# Mutations in a minibinder against Strongyloidea CutA

The binder covered a largely hydrophobic stretch of β-sheet, flanked by acidic residues, on the putative divalent-cation tolerance protein CutA from Strongyloidea. Helix 1 of the 93-residue binder lay across this surface, while its strand 5 paired with an exposed target strand.

Target sequence: MAASLGSTLSRMRNIRVVYVTAPTKDVALQIARAAVQRKVAACVNIVPGVTSIYEWEGKLHEDSEVVLIFKTQEKHVEELHKVVVENHNYEIPAFVSIATDAESSQYANWLLNQTK

Starting binder sequence: MSVLEQFKRMMAKAYPAIKRLLPSESLDKFGMSMKDLDRYEAEPLDIEQDGDTVYASGTIYVYARGRRIRIRFNMVFEDGYMSVEPEMEELPN

This is the structural model for those sequences.
Amino acid sequence: MAASLGSTLSRMRNIRVVYVTAPTKDVALQIARAAVQRKVAACVNIVPGVTSIYEWEGKLHEDSEVVLIFKTQEKHVEELHKVVVENHNYEIPAFVSIATDAESSQYANWLLNQTK
Amino acid sequence: MSVLEQFKRMMAKAYPAIKRLLPSESLDKFGMSMKDLDRYEAEPLDIEQDGDTVYASGTIYVYARGRRIRIRFNMVFEDGYMSVEPEMEELPN
Repeated sequence: MAASLGSTLSRMRNIRVVYVTAPTKDVALQIARAAVQRKVAACVNIVPGVTSIYEWEGKLHEDSEVVLIFKTQEKHVEELHKVVVENHNYEIPAFVSIATDAESSQYANWLLNQTK
Repeated sequence: MSVLEQFKRMMAKAYPAIKRLLPSESLDKFGMSMKDLDRYEAEPLDIEQDGDTVYASGTIYVYARGRRIRIRFNMVFEDGYMSVEPEMEELPN
């Protein structure tokens, strides 16, 4: 059906929100700068002062960490992961890529230009 | 460490964040914000391993301003990272 063309184009422009944790702000800045310089992320929000509280193997954990939230295209997520691993010195980081609805063509075009 | 153990370790920290991010994204999609949120309900995950890949699926219901959104999502964990594919639909009351 002709009505499906817009949906197909939206899926071809899949925007990803990528959630990453880092142990310190210095590590987060190193990762964020590398990702933007290599054009594998359009922008990065860095949230310092995060305390993660969770139960694991019957124990309550409280971790001090920094959260990075990247916006990028699906096609760059694997390279973004490499950037994160290359610049993360201490532990396997949480790296979660979440598909978003990319129906806003204006925002998607800006993101494409930043991550071509 | 096995891929299932890697998945469980990542999920122990990351799943609370996923449960916060998906409702926020769904509210934005349907013209609302977190200020409108009444509650959300997350069903237990279905988790399966196939070789070096872990698959998980789940459903979250978001209730806001008398409206209800259903988020169905699939997660694939492989090679040290997780991808999440949500589908979001506003349900009739």

All structures and binding effects described here were computed, not measured. Each trial was built on and compared with the working design, the best variant up to that point. Residues belong to the binder unless identified as the target's.

## Trial 1: lysine 13 to methionine, alanine 17 to isoleucine, leucine 21 to isoleucine, serine 83 to threonine

In helix 1, Lys13 formed salt bridges with target Asp63 and Glu65, while Ala17 and Leu21 contacted target Tyr19. Ser83, in strand 5, grazed target Arg16 and Ser97. Together, the mutations were a predicted loss for binding. Met13 lacked the salt bridges and Ile21 no longer reached target Tyr19, either of which may have contributed.

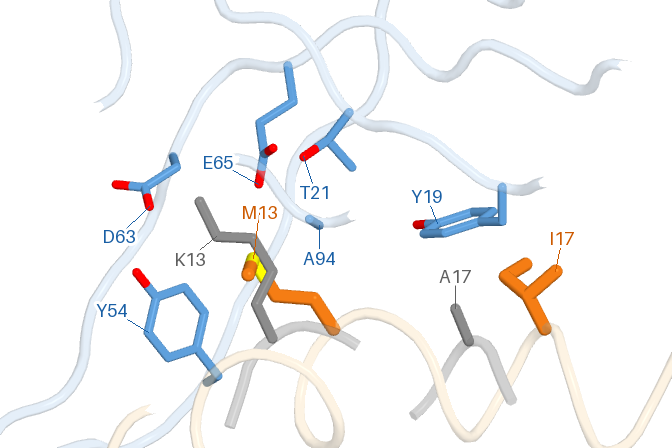
Lysine 13 to methionine and alanine 17 to isoleucine (old side chains gray, new orange), with target Tyr19, Tyr54, Asp63 and Glu65 (blue). Each close-up shows one of several predicted models, with close polar atoms joined by dashes; the description keeps to bonds found in a majority of the models.

## Trial 2: arginine 9 to lysine, glycine 51 to glutamate

Helical Arg9 rested against target Trp56; Gly51, in a loop, had no stable contact. Predicted affinity was essentially flat. Lys9 kept the contact and Glu51 made none, consistent with a conservative change.

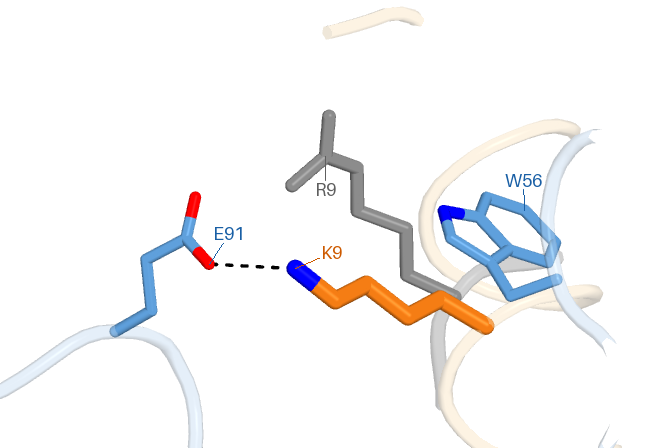
Arginine 9 to lysine, with target Trp56 and Glu91.

## Trial 3: glutamate 25 to arginine, tyrosine 81 to arginine, valine 84 to phenylalanine

Helical Glu25 grazed target Val17 and Thr100. In strand 5, Tyr81 contacted target Glu78, His81 and Phe95, and Val84 met target Ile98. Once mutated, the design became a weaker binder in the model. Arg81 and Phe84 kept those partners and Arg25 brushed target Glu103, but Leu21 lost target Ile98, possibly through crowding by the phenylalanine.

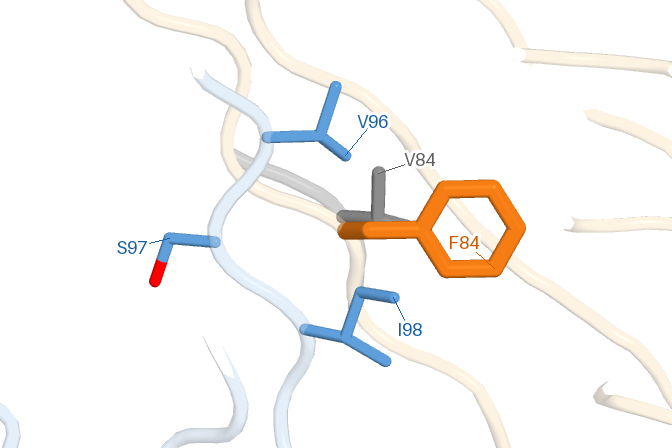
Valine 84 to phenylalanine, with target Val96, Ser97 and Ile98.

## Trial 4: alanine 14 to histidine, aspartate 28 to arginine

In helix 1, Ala14 scarcely reached target Val96, and Asp28 had no stable partner. The pair was a predicted gain for binding and entered the working design. His14 hydrogen-bonded to target Tyr19 and fitted against target Thr21 and Ala94. Arg28 formed a salt bridge with target Glu103, despite nearby target Lys71. Either mutation could account for the gain.

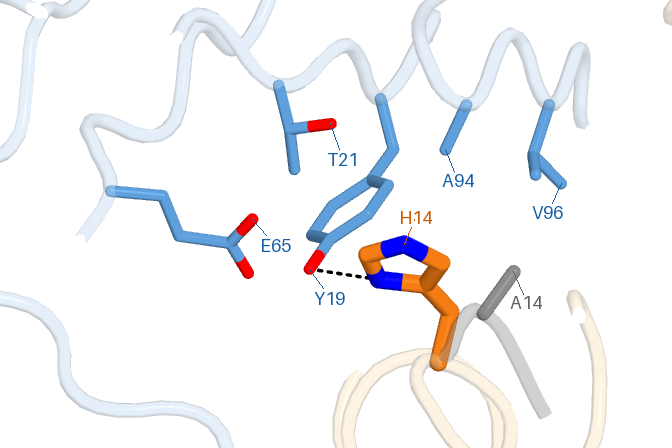
Alanine 14 to histidine, with target Tyr19, Thr21 and Ala94.

## Trial 5: arginine 9 to glutamate, histidine 14 to leucine, serine 83 to threonine

Arg9 contacted target Trp56, while His14 and Ser83 hydrogen-bonded to target Tyr19 and Arg16, respectively. Computed affinity stayed about level. Glu9 kept its contact, but both hydrogen bonds disappeared. Hydrophobic packing of Leu14 against target Tyr19, Ala94 and Val96 may have compensated.

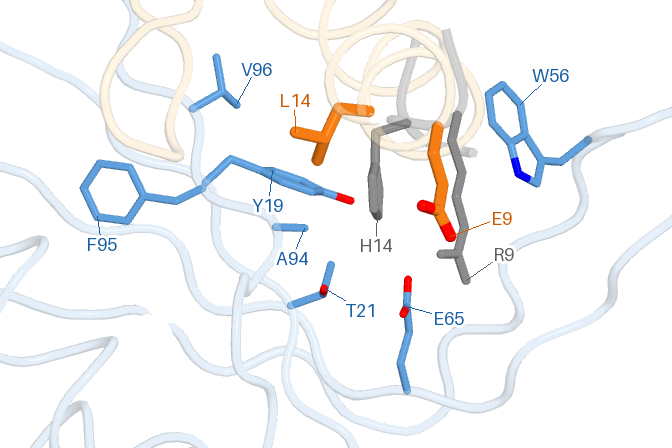
Histidine 14 to leucine and arginine 9 to glutamate, with target Tyr19, Trp56 and Val96.

## Trial 6: glutamate 25 to leucine

Glu25 hydrogen-bonded to target Thr100 but lay near the like charge of target Glu103. Once leucine was introduced, the design became a tighter binder in the model, and the mutation was kept. Leu25 only skimmed target Val17, Ile98, Thr100 and Ala102, and Lys29 gained contact with that alanine. Relief of repulsion probably mattered more than leucine's own packing.

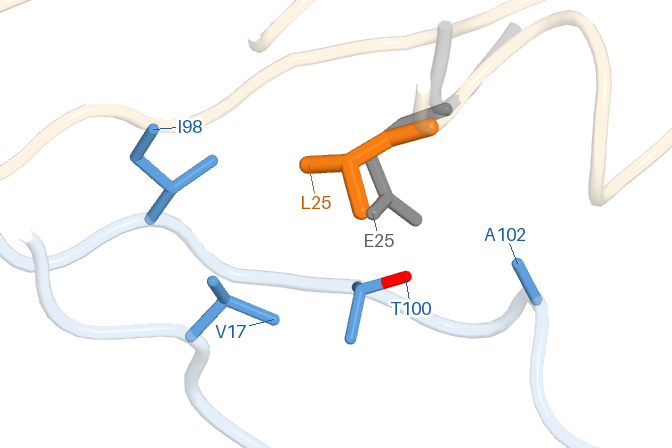
Glutamate 25 to leucine, with target Val17, Ile98, Thr100 and Ala102.

## Trial 7: leucine 22 to phenylalanine, proline 86 to methionine

Helical Leu22 grazed target Ile98; Pro86, in strand 5, sat against target Ile98 and Ala99. The combination amounted to a predicted loss for binding. Both new residues contacted target Ile98, but Met86 missed target Ala99. The larger side chains may have fitted poorly here.

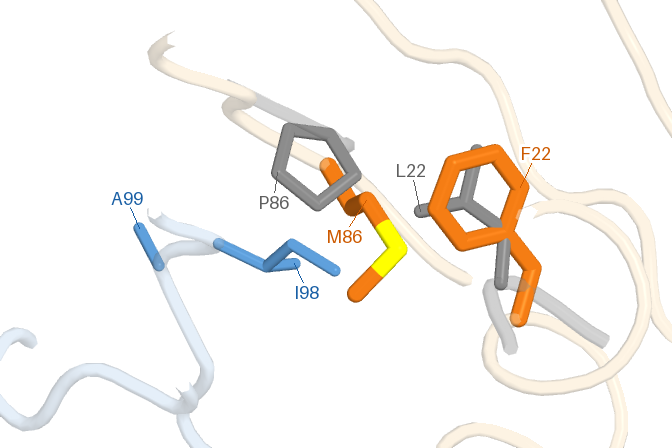
Proline 86 to methionine and leucine 22 to phenylalanine, with target Ile98 and Ala99.

## Trial 8: alanine 17 to valine, leucine 22 to valine

Ala17 contacted target Tyr19, and Leu22 lay at the fringe of target Ile98. Modelled affinity was about unchanged. Val17 kept its partner, while Val22 and Leu25 settled against target Ile98. The added packing apparently brought no net benefit.

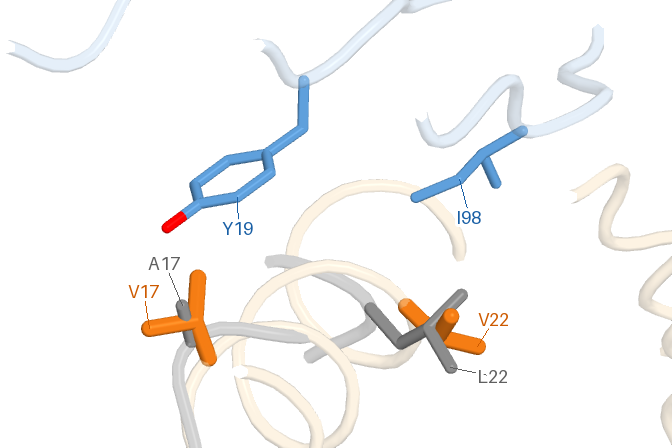
Alanine 17 to valine and leucine 22 to valine, with target Tyr19 and Ile98.

## Trial 9: alanine 12 to asparagine, lysine 13 to valine, methionine 82 to leucine, serine 83 to aspartate

Helical Ala12 skimmed target residues 54 to 56, and Lys13 bridged target Asp63 and Glu65. In strand 5, Met82 contacted target Val96 and Ser83 hydrogen-bonded to target Arg16. The set was a large predicted loss for binding. Asn12 hydrogen-bonded to the backbone of target Glu55, Leu82 preserved its contacts, and Asp83 formed a salt bridge with target Arg16. However, Val13 lost both salt bridges, a plausible cause given trial 1, and Lys8 left target Trp56.

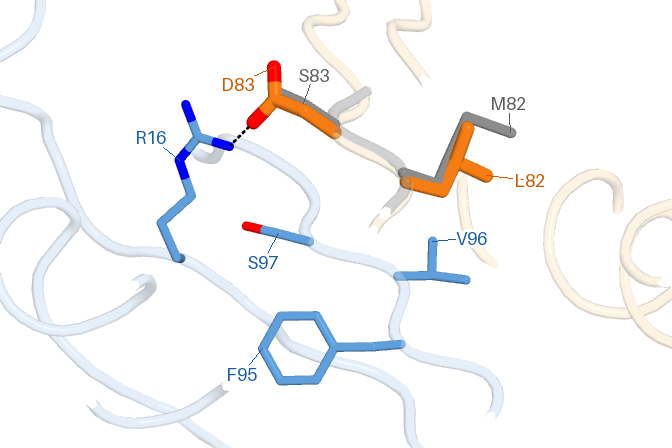
Methionine 82 to leucine and serine 83 to aspartate, with target Arg16 and Val96.

## Trial 10: leucine 21 to phenylalanine, arginine 28 to glutamate

Leu21 lay against target Tyr19 and Ile98, and Arg28 paired with target Glu103. Predicted affinity fell. Phe21 exchanged target Tyr19 for target Val17 and Ile69, while Glu28 found no stable partner. Altered packing, the lost salt bridge or both were likely responsible.

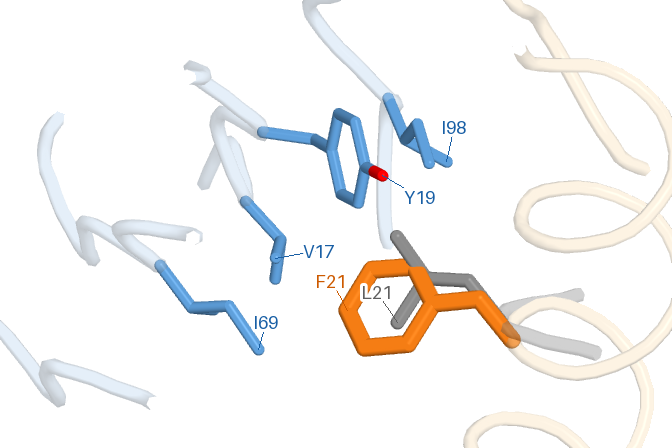
Leucine 21 to phenylalanine, with target Val17, Tyr19, Ile69 and Ile98.

## Trial 11: lysine 13 to arginine, leucine 21 to isoleucine, methionine 82 to isoleucine

Lys13 engaged target Ser52, Tyr54, Asp63 and Glu65; Leu21 met target Tyr19 and Ile98; Met82 covered target Val96. With these mutations, the binder was predicted to bind more tightly and became the working design. The contacts changed too little to explain why, although arginine's broad charged group may have served the two carboxylates better.

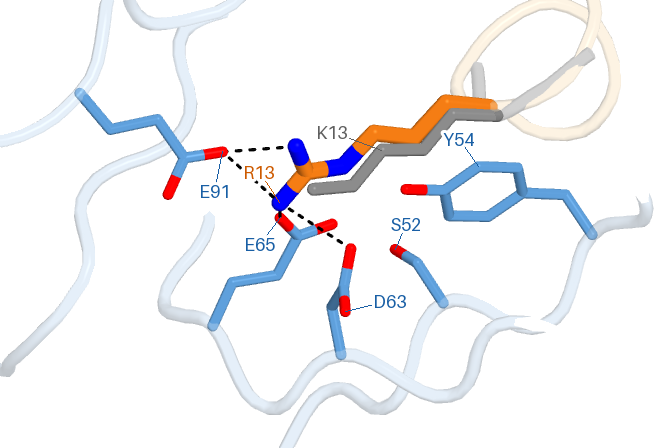
Lysine 13 to arginine, with target Tyr54, Asp63, Glu65 and Glu91.

## Trial 12: arginine 9 to glutamate, leucine 22 to methionine, tyrosine 81 to glutamine

Arg9 contacted target Trp56, Leu22 grazed target Ile98, and Tyr81 lay against target Val77, His81 and Phe95. Overall, the mutations were neutral for predicted binding. Glu9 and Met22 behaved like their predecessors. Gln81 lost target Val77 but hydrogen-bonded to target Glu78 and His81, perhaps an even exchange.

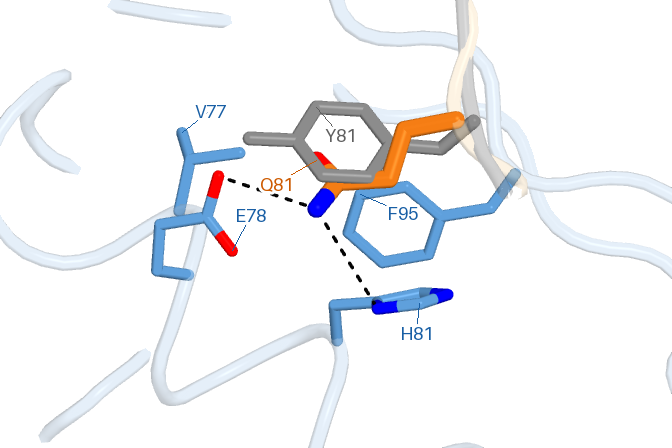
Tyrosine 81 to glutamine, with target Val77, Glu78, His81 and Phe95.

## Trial 13: arginine 9 to methionine, isoleucine 21 to tyrosine, leucine 22 to glutamate, aspartate 79 to glutamate

Arg9 contacted target Trp56, and Ile21 met target Tyr19 and Ile98. Leu22 and loop residue Asp79 brushed target Ile98 and His81, respectively. Computed affinity dropped sharply. Tyr21 traded both partners for target Val17, while the other replacements kept theirs. A poorly fitting ring and the charge of Glu22 beside a hydrophobic patch were plausible causes.

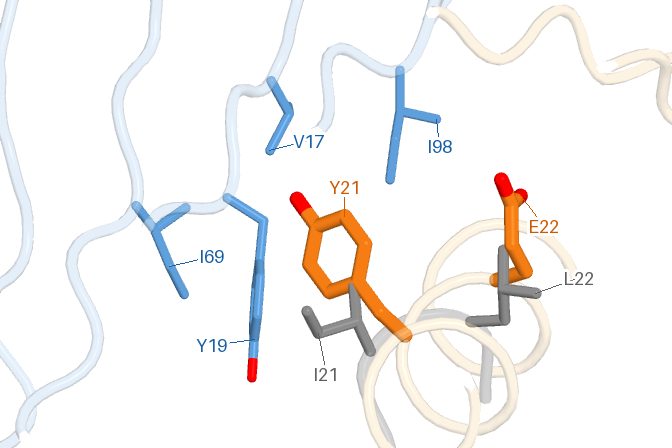
Isoleucine 21 to tyrosine and leucine 22 to glutamate, with target Val17, Tyr19 and Ile98.

## Trial 14: proline 23 to valine, tyrosine 81 to tryptophan, isoleucine 82 to methionine, glutamate 85 to valine

Helical Pro23 had no stable contact. In strand 5, Tyr81 met target Val77, His81 and Phe95, Ile82 covered target Val96, and Glu85 paired with target Arg16 near target Glu74. The set was a predicted gain for binding and was carried forward. Trp81 additionally reached target Ser97, Met82 kept the same contacts, and Val85 shed both the salt bridge and the like-charge proximity. Val23 remained off the interface but may have steadied the helix. Individual contributions could not be separated.

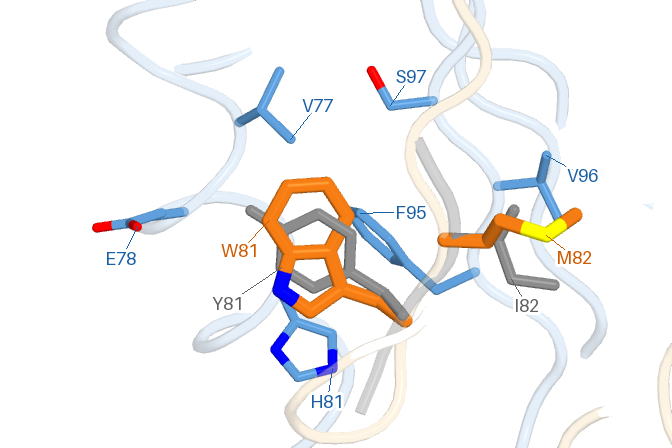
Tyrosine 81 to tryptophan and isoleucine 82 to methionine, with target His81, Phe95, Val96 and Ser97.

## Trial 15: glutamate 5 to methionine, arginine 9 to proline, isoleucine 21 to leucine

Helical Glu5 grazed target Trp56, on which Arg9 rested; Ile21 contacted target Tyr19 and Ile98. Once mutated, the binder was predicted to be neither tighter nor weaker. Met5 made no stable contact, Pro9 kept target Trp56, and Leu21 added target Val17. Arg13 lost a salt bridge to target Glu91, possibly offsetting the extra packing.

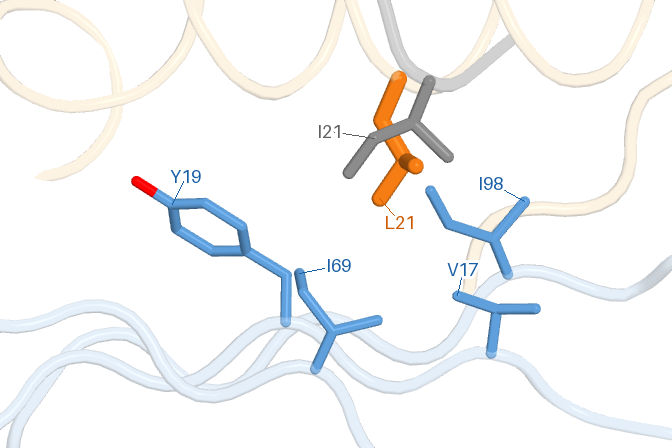
Isoleucine 21 to leucine, with target Val17, Tyr19 and Ile98.

## Trial 16: serine 83 to threonine

Ser83 lightly touched target Ser97. The mutation made no appreciable difference to predicted binding. Thr83 was equally peripheral, suggesting that its extra methyl group found little to engage.

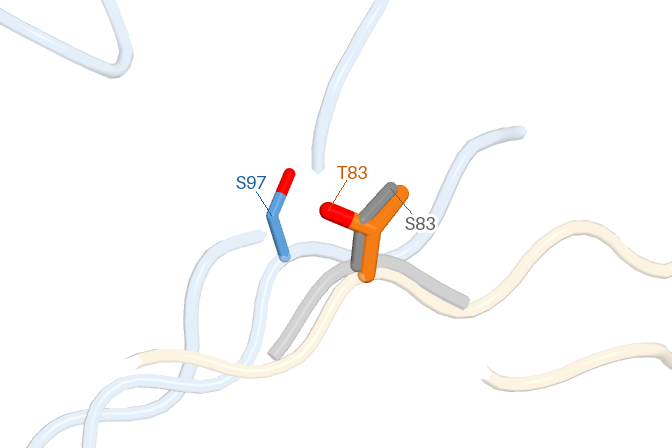
Serine 83 to threonine, with target Ser97.

## The resulting design and the target's preferences

The working design from trial 14 ranked best, with far better predicted binding than the start and a confidently modelled interface. It differed from the start by Arg13, His14, Ile21, Val23, Leu25, Arg28, Trp81 and Val85.

Final binder sequence: MSVLEQFKRMMARHYPAIKRILVSLSLRKFGMSMKDLDRYEAEPLDIEQDGDTVYASGTIYVYARGRRIRIRFNMVFEDGWMSVVPEMEELPN

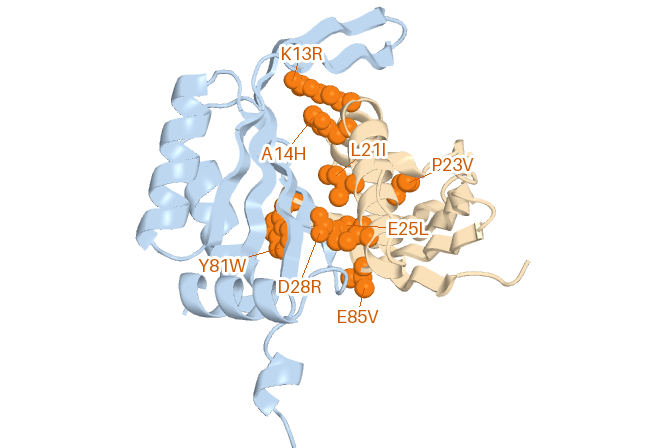
The final complex, with the target pale blue, the binder pale orange and side chains differing from the start as orange spheres.

The predictions favored a helix with a hydrophobic middle and positive charges on either side: Arg13 facing target Asp63, Glu65 and Glu91, and Arg28 facing target Glu103. Between them, they favored histidine or leucine at 14, isoleucine or leucine at 21 against target Tyr19 and Ile98, and leucine over glutamate at 25. Position 9 tolerated varied side chains. In strand 5, residues 82 and 84 supplied backbone hydrogen bonds to target Phe95, Ser97 and Ala99. The better-ranked designs had methionine or isoleucine at 82, valine at 84 and an aromatic residue at 81, although glutamine was tolerated there.

The predictions disfavored removing the positive charge at 13 or 28, aromatic rings at 21, 22 or 84, glutamate at 22, arginine at 81 and methionine at 86. Each of these appeared only alongside other mutations, so their individual costs remained uncertain.